The target was transcription factor Pcc1 from Thermogladius.

Target sequence: MENKVELEVRGLDENITRSIVESLRPEIESLPEACRGELELKESTLRVVVSCTRIGLLRAVVNSIISTISMLMELKAVIEE

Starting minibinder: SLLDELGPKGFVALARKYWKERKKKGKKKRKVEIKQVSENIVRFTIGDLEIIARVSIEDSELSPAEWQEDILNN

The predicted pose of the binder on its target:
């Protein structure tokens, strides 16, 4: 009955990985009641797990997570030019 | 580097300001490359970063391919 996505994020840079964690933590902590999430960083691998009772909510949460990461990677690319 | 000087929290704050200005100008989101690896595994590529998504959906109406369309359109 539960819909779930496990994201494994592999970063090459410790600072960008930590920035991703800091940006995602409030998103995970503020998930709608129908969703649950976990955020775990181990050995330079970031694992994000989200489960929701409705597929539409899960899609929205995952899209938000991907967008947040894309935002950070875009600024990183701009700064490193 | 500026990333090292700002630290992770400072970088997030700067990114949010940058993103806000970018949206104000009506620019599109940065392209996220999406590849179906297997029935339940999707890979997102954003620059040098890779995200492996393992998907478990109890309702078969939503396929992994619909994730590609959602990211680009929603």
């Amino acid at each position: 009955m539960e819909n779930k996505v496990e994201l494994e994020v592999r970063g090459l840079d410790e600072n960008i990985t930590r920035s991703i964690v800091e940006s995602l933590r409030p998103e995970i902590e503020s998930l709608p009641e129908a969703c649950r999430g976990e955020l775990e960083l181990k050995e330079s691998t970031l694992r994000v797990v989200v489960s929701c009772t409705r597929i539409g909510l899960l899609r929205a949460v995952v899209n938000s997570i991907i967008s947040t990461i894309s935002m950070l990677m875009e600024l990183k690319a701009v700064i490193e030019e | 580097s500026l990333l090292d000087e700002l630290g992770p929290k400072g970088f997030v704050a700067l990114a949010r300001k940058y993103w806000k200005e970018r949206k104000k100008k009506g620019k599109k989101k940065r392209k996220v490359e999406i590849k179906q690896v297997s029935e339940n595994i999707v890979r997102f590529t954003i620059g040098d970063l890779e995200i492996i998504a393992r998907v478990s959906i109890e309702d078969s109406e939503l396929s992994p391919a619909e994730w590609q369309e959602d990211i680009l359109n929603n």

All structures and binding changes here are computed predictions, not measurements.

The first variant combined I52L, S56T and I57M. Binder strand residues I52 and S56 formed backbone hydrogen bonds with target E8 and K4, while loop residue I57 touched target N3 and I55. The modelled interface was about as stable as before. Both strand pairings survived, probably because they did not depend on the side chains, and M57 kept only target I55. The starting design remained the parent sequence.

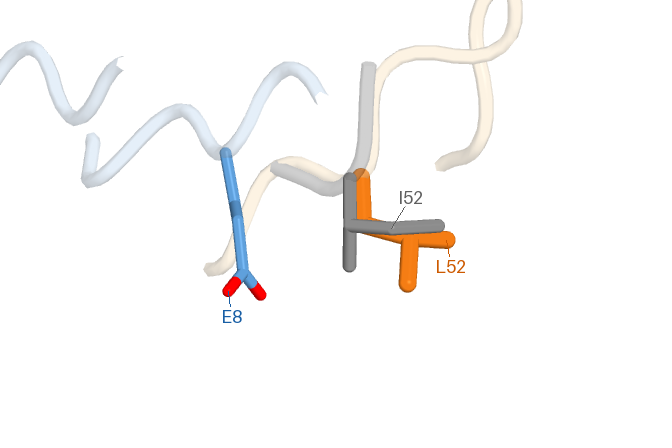
I52L near target E8, with the old side chain gray, the new one orange and the target blue. Dashes in these pictures mark polar contacts in a single prediction; the discussion ignores those that don't recur across predictions.

R22L and I57L changed a binder arginine in helix 2, salt-bridged to target E74, and the same loop isoleucine. They rendered the binder neither clearly more nor less sticky in the prediction. L22 lost steady contact and L57 only grazed the target, suggesting that the salt bridge was dispensable here. Neither edit was kept.

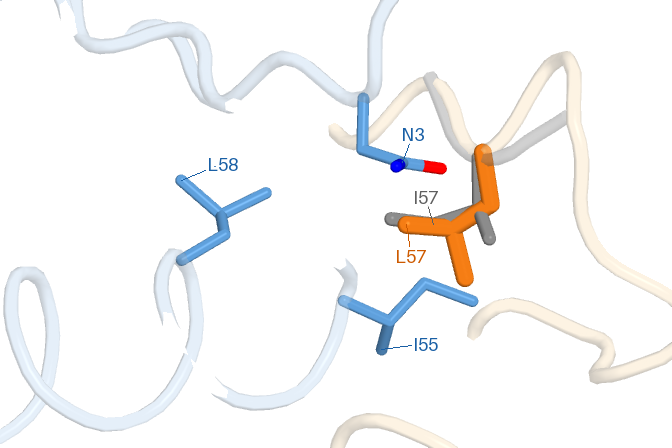
I57L near target N3, I55 and L58.

Next came F11Y, R30W and N74D. Binder F11, in helix 2, lay against target I16, L72, L75, K76 and I79. Loop residue R30 contacted target M73 and E74, and the binder's terminal N74 brushed target R59 and N63. Predicted binding was essentially unaffected, so the parent sequence stayed. Y11 hydrogen-bonded to the backbone of target L72 and K76 but left I79, W30 traded a hydrogen bond for contact with target A77, and D74 had no stable partner. Gains and losses may have cancelled.

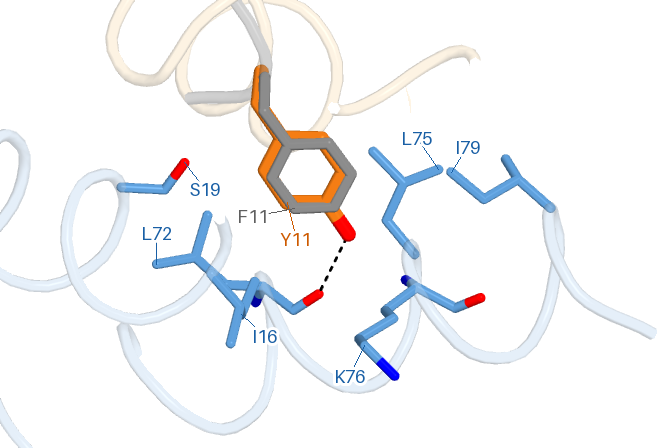
F11Y among target I16, S19, L72, L75, K76 and I79.

I57L alone replaced the isoleucine beside target N3 and I55. This variant's predicted affinity was roughly maintained, and it was not adopted. Leucine retained target I55, as might be expected from a similarly sized hydrophobe.

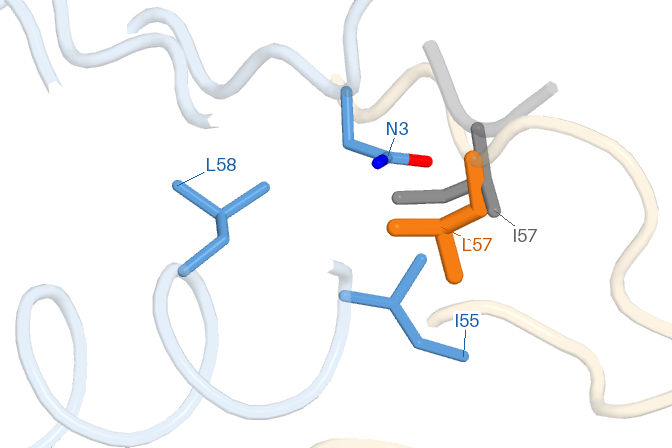
I57L beside target N3, I55 and L58.

E61D and Q68F changed binder residues in a loop and helix 3, respectively, neither in steady contact with the target. The pair was worth a look, because it greatly improved predicted binding. D61 stayed out of the interface, whereas F68 reached target L7 and V62. Covering those hydrophobic residues with a ring was the likelier explanation, though the edits were not separated. Both entered the parent sequence.

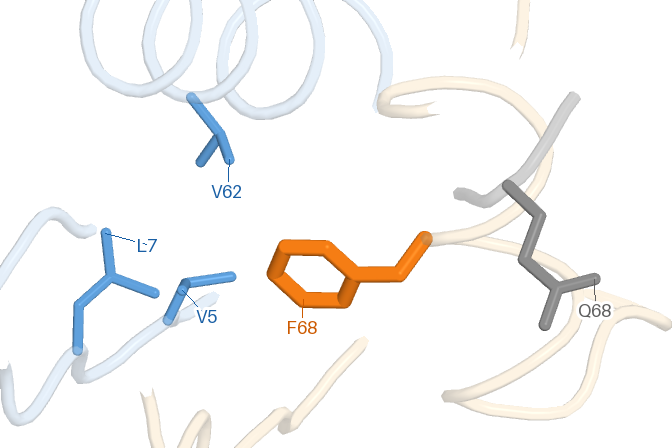
Q68F near target V5, L7 and V62.

I51M, R54S and E58M followed. On binder strand 3, I51 touched target L7 and V9, and R54 paired with and leaned on target E6. Loop residue E58 contacted target M1, E2 and N3. Put simply, the edits made the binder stick less tightly in the model, and were dropped. M51 lost target L7, S54 kept only its backbone pairing, and M58 lost the hydrogen bond to target E2. Binder I46 also lost hydrophobic contacts, so looser packing was a plausible cause.

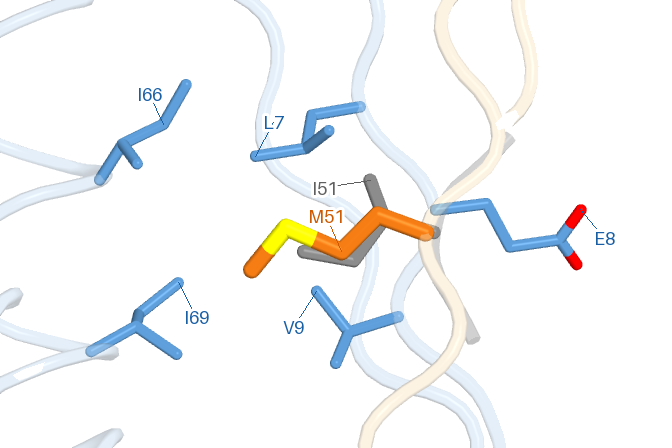
I51M near target L7, E8, V9, I66 and I69.

F44L, L49A and R54H altered the binder's strands. F44 had touched target I66, L49 target V9, G11, L12 and M73, and R54 target E6. The interface was predicted to be more stable, and all three joined the parent sequence. The new side chains actually touched less: L44 grazed target I66, A49 kept target L12 and M73, and H54 retained just the backbone pairing. However, binder R30 gained hydrogen bonds to target N63 and S67. Smaller side chains may have let the binder settle differently.

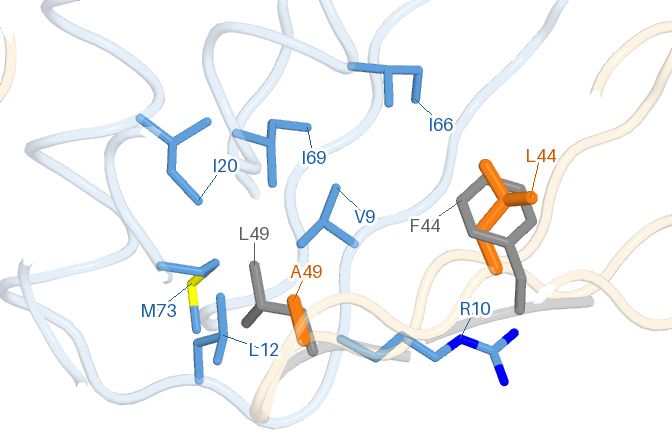
L49A and F44L near target V9, L12, I66, I69 and M73.

I57L was then tried on this parent sequence, where I57 touched only target I55. It rendered the binder stickier in the prediction and was carried forward. L57 touched the same residue, so the contacts did not explain the gain. Since the edit had been neutral earlier, its effect apparently depended on the surrounding sequence.

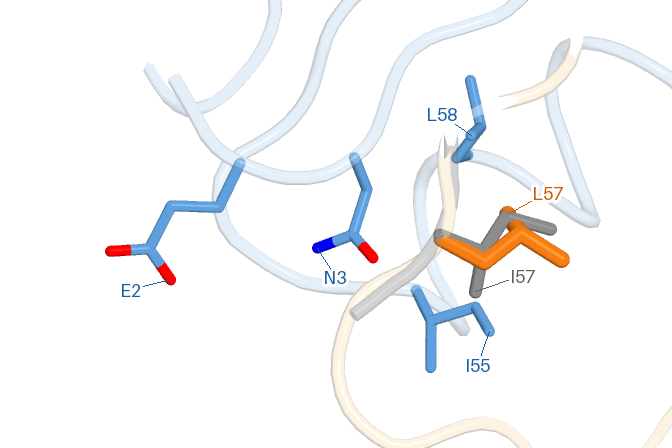
I57L near target E2, N3, I55 and L58.

F11H and R22Y were examined together, replacing the ring against target I16, L72, L75, K76 and I79 and the arginine paired with target E74. Predicted binding was sharply diminished, and both were rejected. H11 left that patch for target N15 and S19, hydrogen-bonding to the serine, while Y22 made no lasting contact. Losing the salt bridge had been tolerated before, which pointed toward the polar histidine as the larger problem.

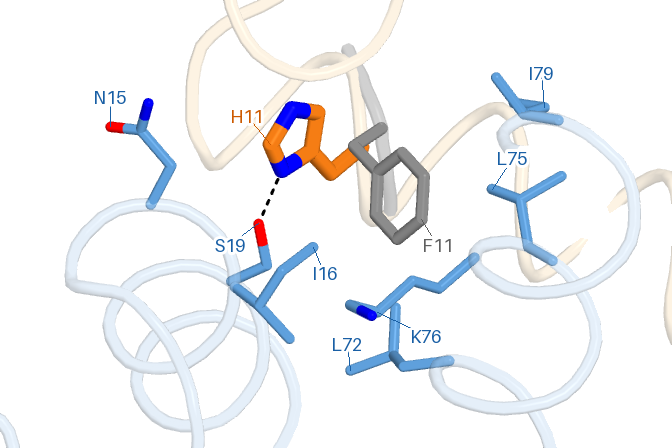
F11H among target N15, I16, S19, L72, L75, K76 and I79.

L3T, A15V and Y18F changed the binder's first two helices. L3 had touched target N15 and I16, and A15 target M71 and L75. Y18 had rested on target E74, L75 and V78 and hydrogen-bonded to the glutamate. The variant's predicted affinity decreased, and it was discarded. T3 disengaged, V15 touched target L72 and L75, and F18 merely skimmed target M71. The branched valine may have shifted helix 2, compounding the loss of the tyrosine hydroxyl.

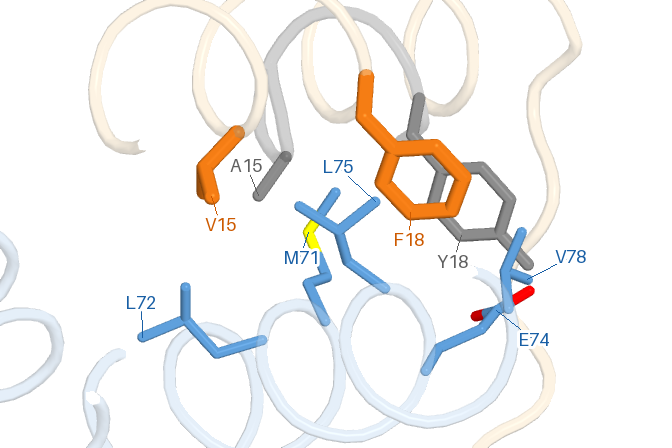
A15V and Y18F near target M71, L72, E74, L75 and V78.

F11Y, V55S and F68V changed binder residues touching, respectively, the patch around target L75, target V5 and target V62. They were worth a look, because they impaired predicted binding. Y11 again found backbone hydrogen bonds, but S55 scarcely reached the target and V68 lost its contact. F11Y had appeared in a neutral variant, so lost hydrophobic coverage at binder positions 55 and 68 seemed the likelier cause. None was kept.

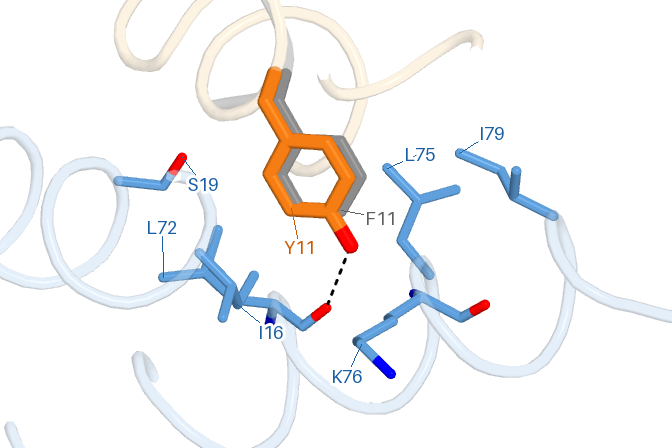
F11Y beside target I16, S19, L72, L75, K76 and I79.

P8Q, D48W and E58N came next. Binder P8, in helix 2, touched target R18 and S19. In the binder's loops, D48 formed a salt bridge with target K76, close to target E80, and E58 contacted target E2 and N3. Put simply, this binder was predicted to stick far less tightly, and was set aside. Q8 added hydrogen bonds, W48 reached target L12, M73 and A77, and N58 bonded to the backbone of target M1. These apparently could not offset losing the salt bridge and contacts made by binder L3, D4 and Y18.

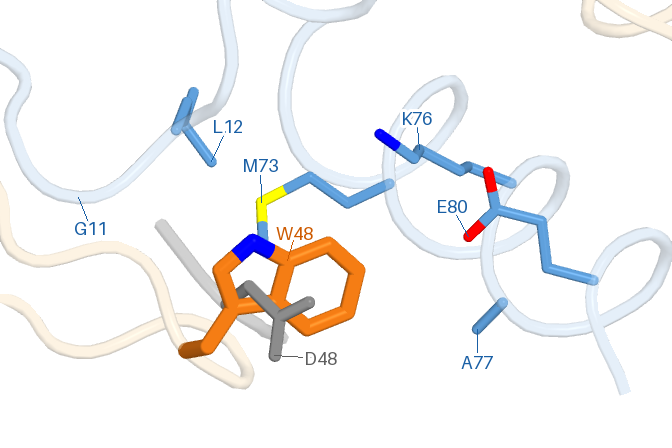
D48W near target L12, M73, K76, A77 and E80.

A15L and F68Y enlarged the alanine facing target M71 and L75 and added a hydroxyl to the ring on target V62. The modelled interface was much less stable, so the parent sequence stood. Y68 kept its contact, while L15 exchanged target L75 for L72, and binder R16 and W19 lost target M71 and S70, respectively. Leucine may have wedged the helices apart, though a cost from the hydroxyl could not be excluded.

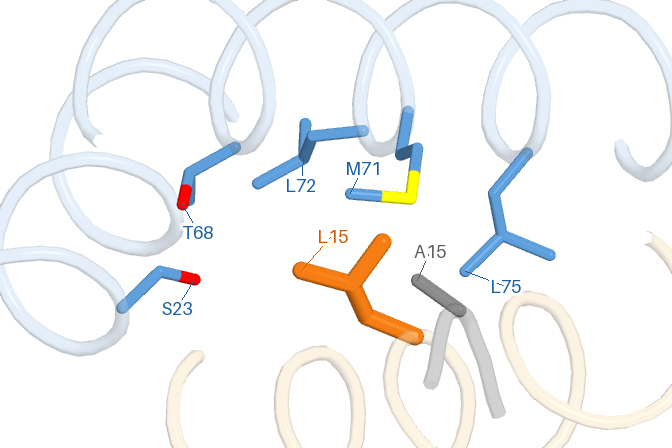
A15L near target S23, T68, M71, L72 and L75.

R22T, E50R and L57M changed the binder's salt bridge partner for target E74, a strand residue paired with target R10, and the leucine on target I55. They rendered the binder less sticky in the model and were dropped. T22 hardly reached target E74, and binder Y18 lost its hydrogen bond there, while R50 and M57 preserved the old contacts. A weaker hold on that glutamate, or a positive charge near target R10, could have been responsible.

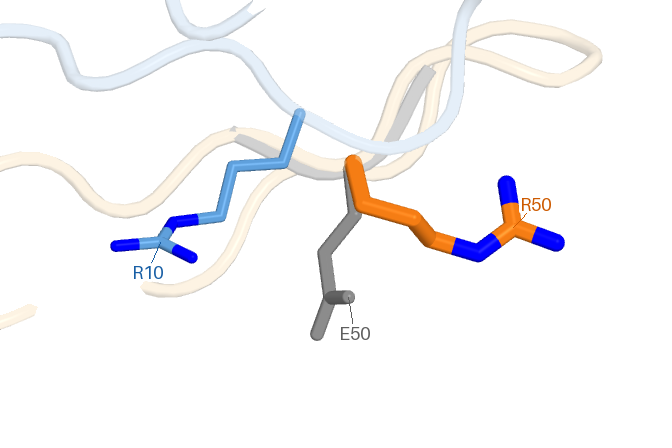
E50R beside target R10.

I52V and E58L were examined next. Binder I52 paired with target E8, and E58 contacted target E2 and N3. Predicted binding was about unchanged, and the parent sequence stayed. Both backbone hydrogen bonds persisted, and L58 lay along target M1, E2 and N3. These positions seemed to work mainly through their backbones.

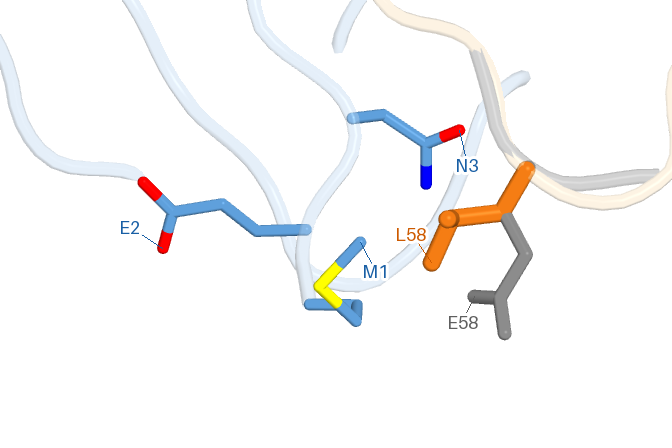
E58L near target M1, E2 and N3.

Y18F alone removed the binder hydroxyl that hydrogen-bonded to target E74. The variant's predicted affinity decreased, and it was rejected. F18 still covered target E74, L75 and V78, making this good evidence that the hydrogen bond itself mattered in the model.

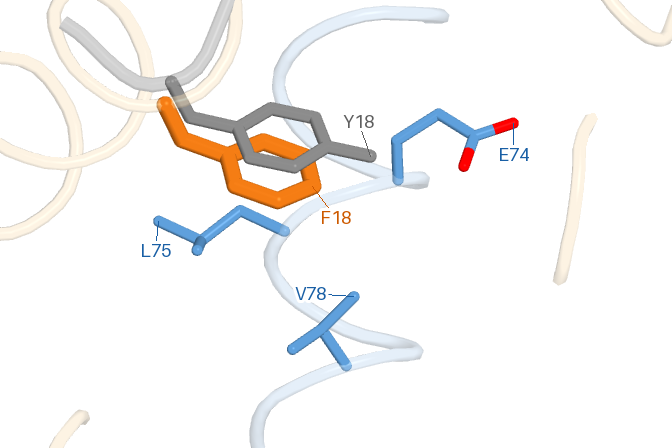
Y18F near target E74, L75 and V78.

Y18H and D70E changed that same tyrosine and a helix 3 aspartate that held target R59 through a salt bridge and a backbone hydrogen bond. The pair merited a look, because it impaired predicted binding. H18 lost both the hydrogen bond to target E74 and contact with target V78, while E70 kept only the backbone bond. Histidine was perhaps too short and glutamate too long. Neither was retained.

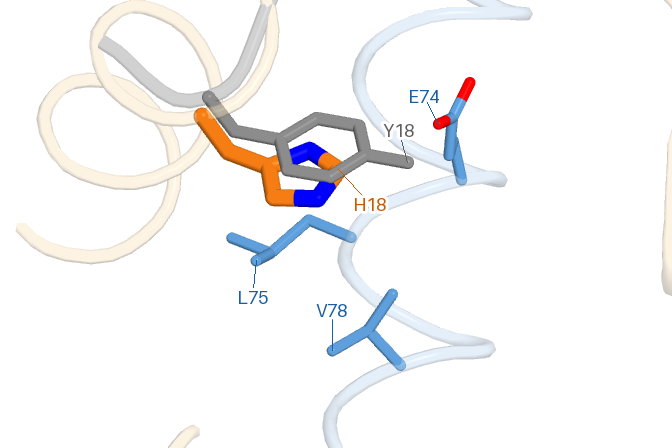
Y18H beside target E74, L75 and V78.

K9R, L14V and L57I were conservative edits to binder residues touching target E22, L75 and I55, respectively. Put simply, they made the binder stick less tightly in the prediction, and were not kept. All three contacts remained, and R9 even gained a salt bridge to target E22, although binder R30 lost its bond to the backbone of target N63. The contacts explained little, but reversing the earlier favorable I57L probably contributed.

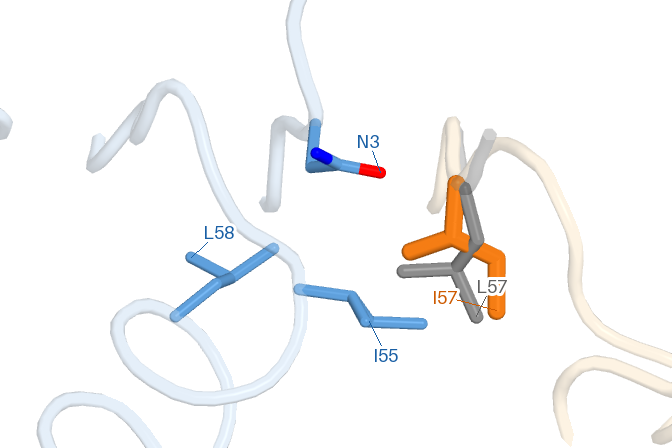
L57I near target N3, I55 and L58.

K9Y, I46V and E50Q changed the lysine on target E22, a strand 2 isoleucine against target I69, S70 and M73, and the glutamate paired with target R10. The interface was predicted to be far less stable, and the edits were discarded. Each position kept its partners and Y9 added a hydrogen bond, so local contacts did not account for the drop. Binder V12 and W19 lost target S23 and S70, possibly reflecting a shifted helix.

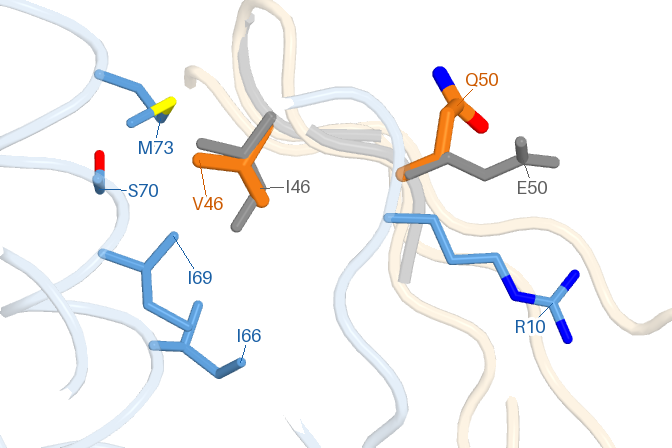
I46V and E50Q near target R10, I66, I69, S70 and M73.

The best design overall carried F44L, L49A, R54H, I57L, E61D and Q68F. It was predicted to bind far better than the start, with a confidently modelled interface.

Final sequence: SLLDELGPKGFVALARKYWKERKKKGKKKRKVEIKQVSENIVRLTIGDAEIIAHVSLEDSDLSPAEWFEDILNN

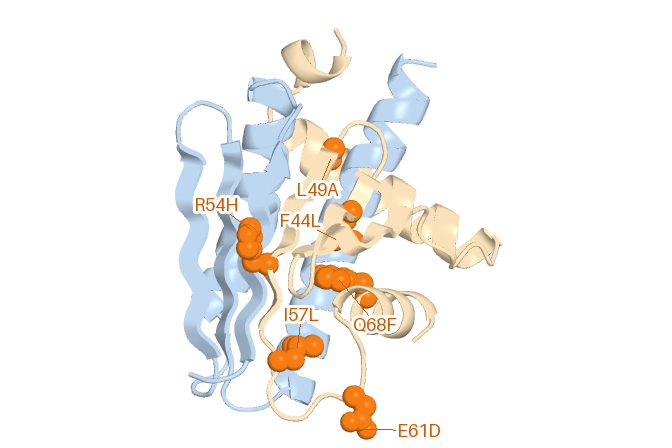
The final complex, with the target pale blue, the binder pale orange and the side chains that differ from the start as orange spheres.

Taken together, the predictions favored a binder that laid a helix across the target's helices and paired a strand with target K4 through R10. On binder helix 2, they favored a large aromatic at 11 for the patch around target L72 and L75, a small residue at 15, and tyrosine at 18 to hydrogen-bond with target E74. On the strands, they favored hydrophobic I46, I51 and V55, while binder positions 52 and 56 tolerated conservative edits. Farther along, they favored L57 against target I55, F68 beside the unedited W67 over target V62, and D70 opposite target R59.

The predictions disfavored variants with histidine at binder position 11, extra bulk at 15, phenylalanine or histidine at 18, tryptophan in place of the D48 salt bridge, or smaller side chains at 55 and 68. Only the preferences for Y18 and L57 were isolated by single edits, and the latter depended on the parent sequence. The rest were inferred from edits made together.